Fitting a nanobody to an acyl carrier protein

The chemical problem at this site was how to cover a greasy patch with charges around it. The target, an acyl carrier protein from Lentzea, offered leucine, methionine, valine and phenylalanine side chains, interspersed with serines and bordered by acids and arginines. The binder was a nanobody. Its structures and binding effects were all computed rather than measured, and they may be mistaken.

Target sequence: MTTVPPPASDTVLAAVSESLLELLGLTELHPETELVDSGVLSSLAMVGLIAKLERRFDIRIGKDDLELTNFRTPLAITRLVSAKTAATSAG

Starting nanobody: EVQLQASGGGFVQPGGSLRLSCAASGATSNLGAAGWFRQAPGKEREFVSAISLRDGSPHYYADSVKGRFTISRDNSKNTVYLQMNSLRAEDTATYYCAWLSIDPSDKIYRYWGQGTQVTVSS

Numbering runs sequentially along each chain, with no antibody scheme, and residues belong to the binder unless marked as the target's. At the start, CDR1 and CDR2 lay against target S43, L44 and V47, while CDR3 reached across target M46 to the stretch from L66 to R72. Each design was made from the running best and compared with it.

1. Introduced into the starting design, I51->P + P58->D + D106->L produced a predicted loss in binding, and no reliable pose emerged. In CDR2, I51 had grazed target L44 and P58 had packed against it. In CDR3, D106 had formed a salt bridge with target R72, which leucine cannot make. Any of the three changes could have been responsible, and none was kept.

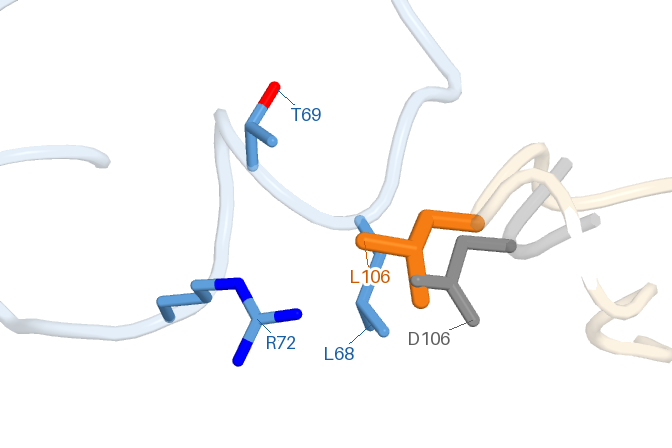
D106->L near target L68, T69 and R72, with the old side chain gray, the new one orange and the target's residues blue. Each close-up shows one of several predicted models, with close polar atoms joined by dashes; some don't hold up in repeat predictions, and the text doesn't count them.

2. The L100->F variant was compared with the starting design, and its predicted binding was better. In CDR3, L100 had packed against target S43, M46 and V47, whereas the phenylalanine kept only V47. A hydrophobic ring is reasonable beside valine, but the contacts did not explain the gain. This became the running best.

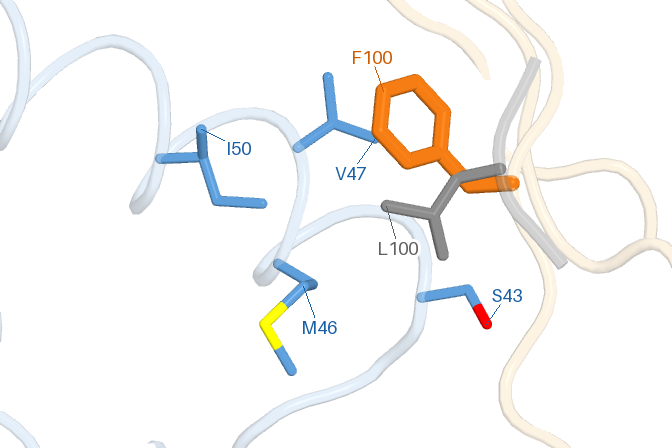
L100->F beside target S43, M46, V47 and I50.

3. So here was the deal with G32->Y: it was predicted to bind far worse, with no trustworthy placement. This CDR1 glycine had only brushed target S43. Tyrosine may have been too bulky, or the loop may have needed a backbone shape that glycine adopts more easily. G32 stayed.

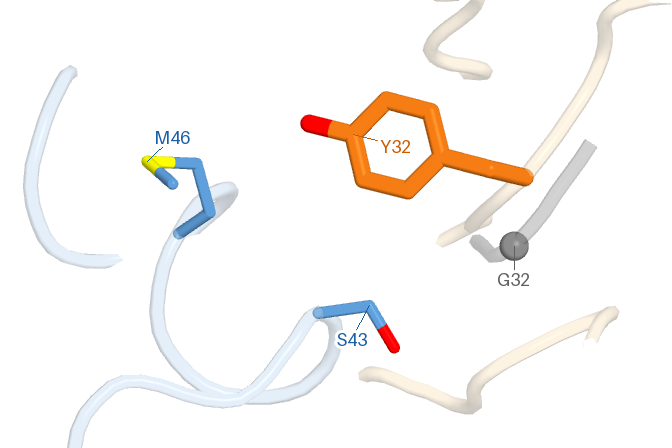
G32->Y near target S43 and M46.

4. In silico, the affinity of S52->D + I102->M + D106->Q improved over the running best. In CDR2, D52 packed against target L44, as the serine had. In CDR3, the flexible M102 kept isoleucine's contact with target L68 and also reached target S42. Q106 traded the salt bridge with target R72 for a hydrogen bond, and lost the packing and backbone hydrogen bond with target L68. All three changes were carried forward, their separate effects unknown.

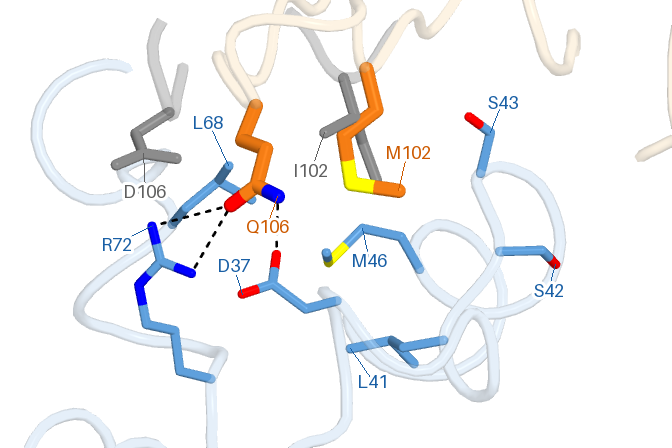
I102->M + D106->Q among target residues including S42, M46, L68 and R72.

5. With I51->Q + P58->I, predicted binding deteriorated. Position 51 still only skimmed target L44, while I58 packed against it, where the proline had by now been making only light contact. Added hydrophobic contact was therefore not enough. Losing an inward-facing isoleucine or a rigid proline might have unsettled CDR2, and the pair was dropped.

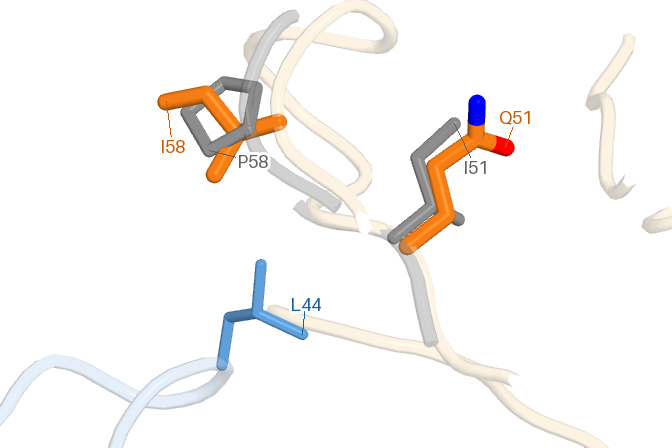
P58->I + I51->Q near target L44.

6. Introduced into the running best, A33->K + F100->Y + R110->N produced a large predicted loss, leaving the pose uncertain. A33 in CDR1 had sat against target S43 and L44, probably with little room for lysine. Tyrosine added a hydroxyl to the ring that had met target V47. In CDR3, R110 had hydrogen-bonded to the backbone of target I61 and leaned on target L66, a long reach for asparagine. None was retained.

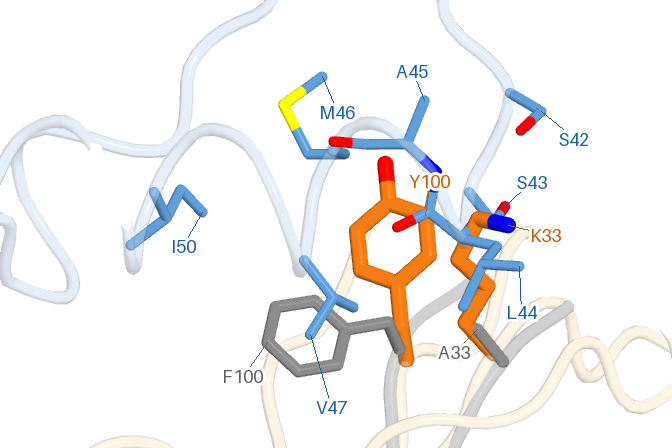
A33->K + F100->Y, laid onto the earlier design's pose, near target S43, L44, M46 and V47.

7. The A50->W + F100->I variant was weighed against the running best, and its predicted binding was much worse, without a dependable pose. Both A50, in CDR2, and F100 had rested on target V47. Tryptophan plausibly crowded a space suited to a methyl group, although the branched isoleucine could also have fitted poorly. Both were discarded.

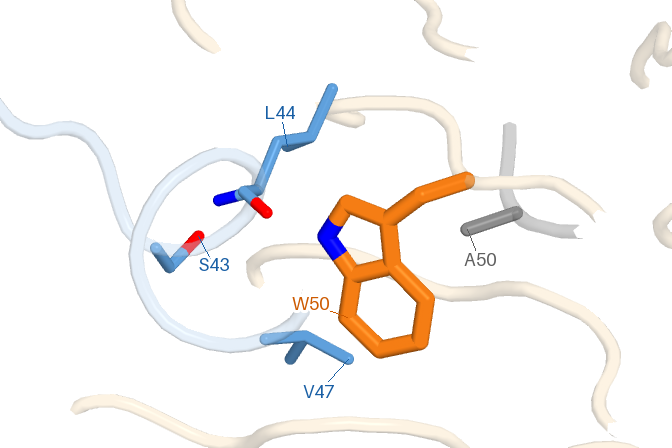
A50->W near target S43, L44 and V47.

8. As for K107->T + I108->L, it was expected to bind far worse, and it could not be placed with confidence. K107, originally paired with target E67, by now only grazed target L68. Its CDR3 neighbor I108 had nestled among target M46, L66, L68 and F71. Leucine is just as greasy but branches differently, so shape may have mattered, though the threonine clouded that inference. Neither was kept.

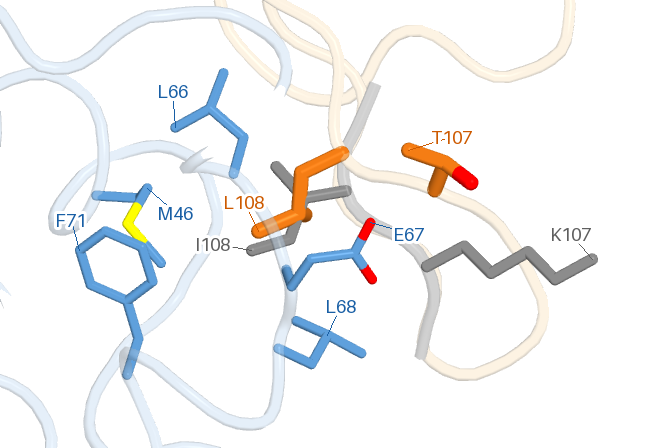
I108->L + K107->T beside target M46, L66, E67, L68 and F71.

9. In silico, the affinity of D52->I + R110->Y declined sharply, and no convincing pose was found. Isoleucine might seem a natural partner for target L44, but it is bulkier near the backbone than aspartate. Tyrosine removed the long, flexible hydrogen-bond donor that had reached the backbone of target I61. Either could have hurt, and the running best stood.

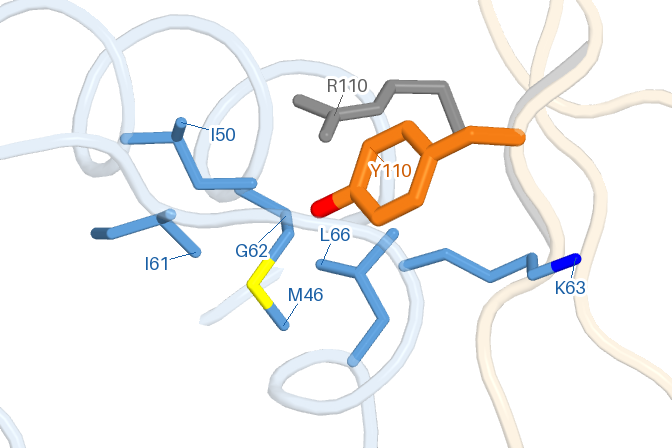
R110->Y, laid onto the earlier design's pose, near target I61, G62, K63 and L66.

10. With I51->D + D52->Q, predicted binding fell far below the running best, and the pose was unresolved. I51 had hardly touched target L44, so aspartate there may have disturbed the nanobody's own packing. Glutamine lengthened the side chain that had lain directly against that leucine. Both were set aside.

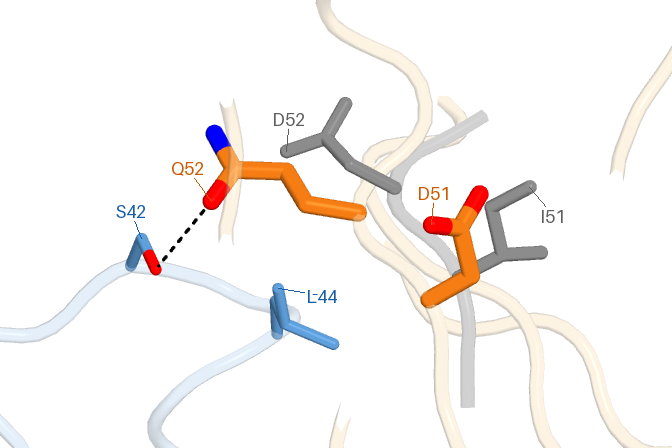
D52->Q + I51->D near target S42 and L44.

11. Introduced into the running best, D52->Y + F100->Y + I108->E produced a steep predicted loss and no credible pose. The changes hit the contacts with target L44, V47 and the M46, L66, L68 and F71 cluster all at once. Burying a glutamate in that cluster would probably be costly, but its effect could not be separated from the tyrosines'. None went forward.

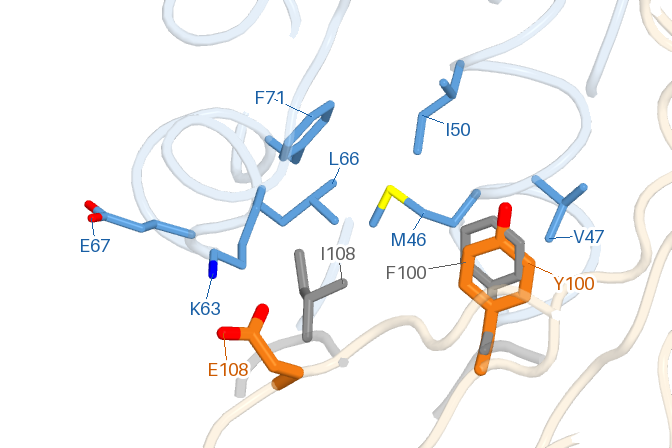
I108->E + F100->Y, laid onto the earlier design's pose, near target M46, V47, L66 and F71.

12. The F100->L + S101->T variant was set against the running best, and its predicted binding was better. Leucine recovered target S43 and M46 alongside V47, while T101, like the serine, just brushed target S43. M102 moved from target L68 to M46. Since phenylalanine had won in design 2, the difference could reflect the threonine or the changes adopted in between. Both changes were kept.

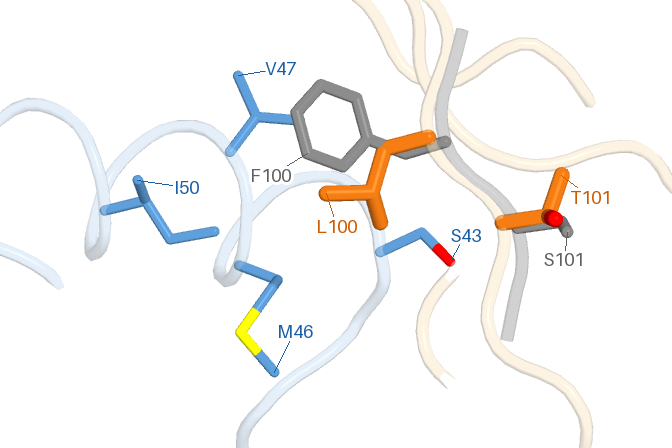
F100->L + S101->T beside target S43, M46, V47 and I50.

13. Here was the deal with A50->D + I108->L: it was predicted to bind far worse, in a shifted pose. D50 left target V47 to hydrogen-bond with target S42 and touch L44. L108 held target L66 and L68, with a backbone hydrogen bond to the former, but lost M46 and F71. Framework F37 gained contacts, while A33, F47 and D52 each lost one. The new bonds apparently did not repay the lost packing, and the pair was rejected.

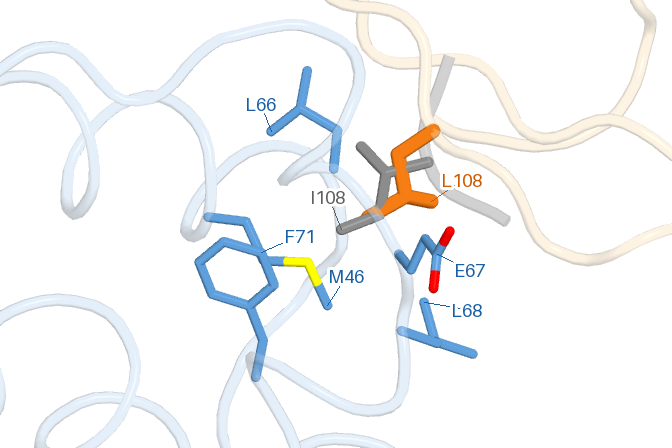
I108->L beside target M46, L66, E67, L68 and F71.

14. In silico, the affinity of I51->N + P58->K improved over the running best. Both positions merely skimmed target L44, before and after. The differences appeared in CDR3, where M102 returned from target M46 to L68, and Q106 regained packing on target L68 and a hydrogen bond to target R72. The effect was presumably indirect, and both changes were carried forward.

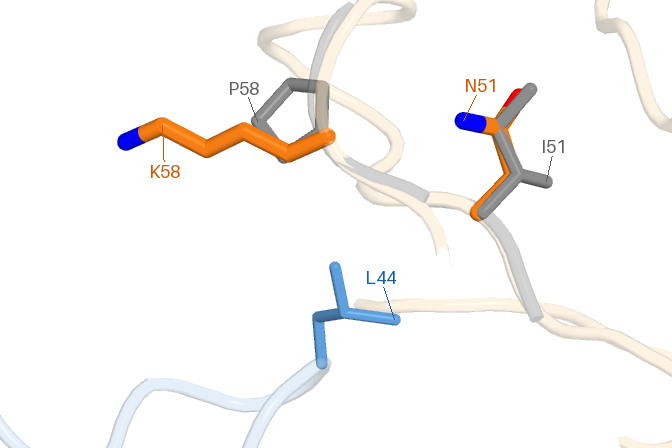
I51->N + P58->K near target L44.

15. With D52->E alone, predicted binding deteriorated severely, and no reliable placement remained. D52 had packed against target L44. Glutamate kept the charge and added just one methylene, which suggested a tight limit on length at this position. The aspartate stayed.

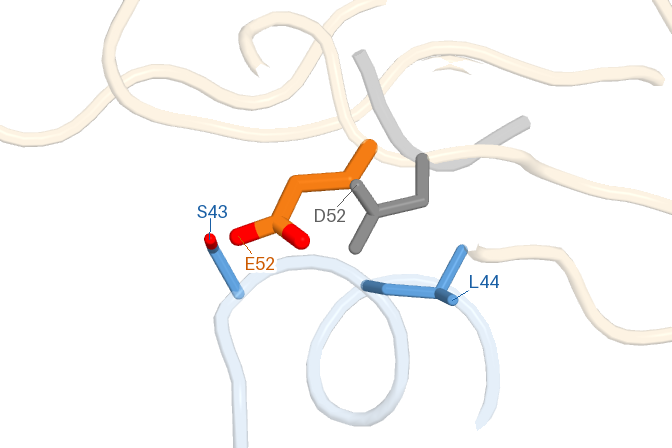
D52->E near target S43 and L44.

16. Introduced into the running best, I108->M produced a large predicted loss, with the pose in doubt. I108 had touched target M46, L66, E67, L68 and F71. Methionine is hydrophobic too, so this single change pointed to isoleucine's compact, branched shape, in keeping with the leucine and glutamate variants. I108 was retained.

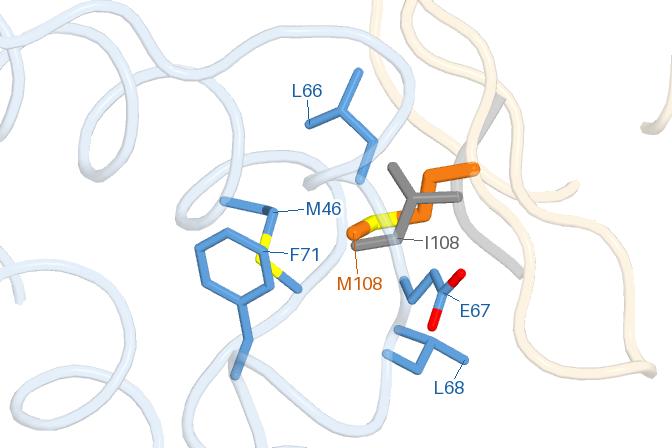
I108->M beside target M46, L66, E67, L68 and F71.

17. The D52->M variant was compared with the running best, and its predicted binding was far worse, with no settled pose. A greasy side chain did not help where aspartate had met target L44. Every replacement for D52 had been larger, and serine had been tolerated, so size seemed the likeliest constraint. The change was dropped.

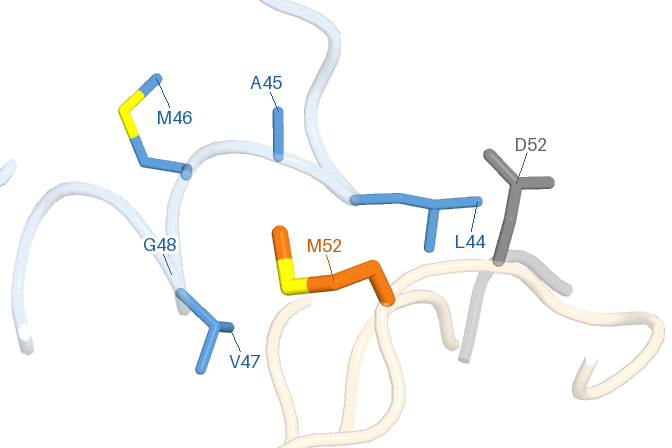
D52->M near target L44, A45, M46, V47 and G48.

The best overall was design 14, which differed from the start by I51->N + S52->D + P58->K + S101->T + I102->M + D106->Q. It was predicted to bind far better than the starting nanobody, with moderate confidence in the modelled interface.

Final nanobody: EVQLQASGGGFVQPGGSLRLSCAASGATSNLGAAGWFRQAPGKEREFVSANDLRDGSKHYYADSVKGRFTISRDNSKNTVYLQMNSLRAEDTATYYCAWLTMDPSQKIYRYWGQGTQVTVSS

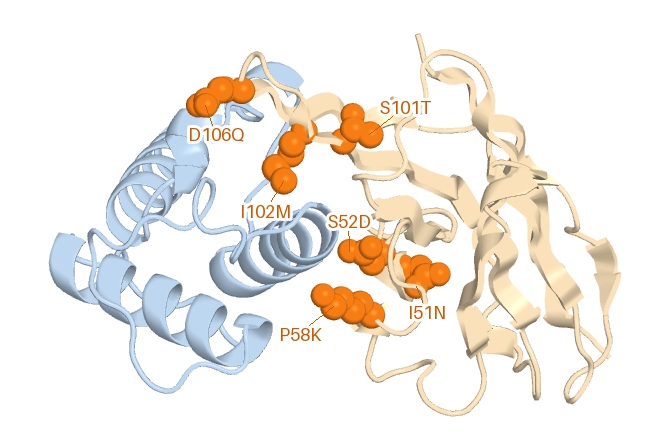
The final complex, with the target pale blue, the binder pale orange and the side chains that differ from the start as orange spheres.

So what did this target want? The predictions favored closely fitted hydrophobic side chains in CDR3: isoleucine at 108 for target M46, L66, L68 and F71, and leucine or, in one setting, phenylalanine at 100 for target V47. Around target S43, L44 and V47 they favored small residues, namely glycine at 32, a short polar side chain at 52 and, on less direct evidence, alanine at 33 and 50. Framework F47 and Y60 extended the packing to target A51 and L23.

At the rim, the preferred design had M102 against target S42, S43 and L68, and hydrogen bonds from Q106 to target R72 and from R110 to the backbone of target I61, although none of these was tested alone. The predictions argued against bulk at 32, anything larger than aspartate at 52 and even conservative swaps at 108, and, more tentatively, against large or charged side chains at 33 and 50.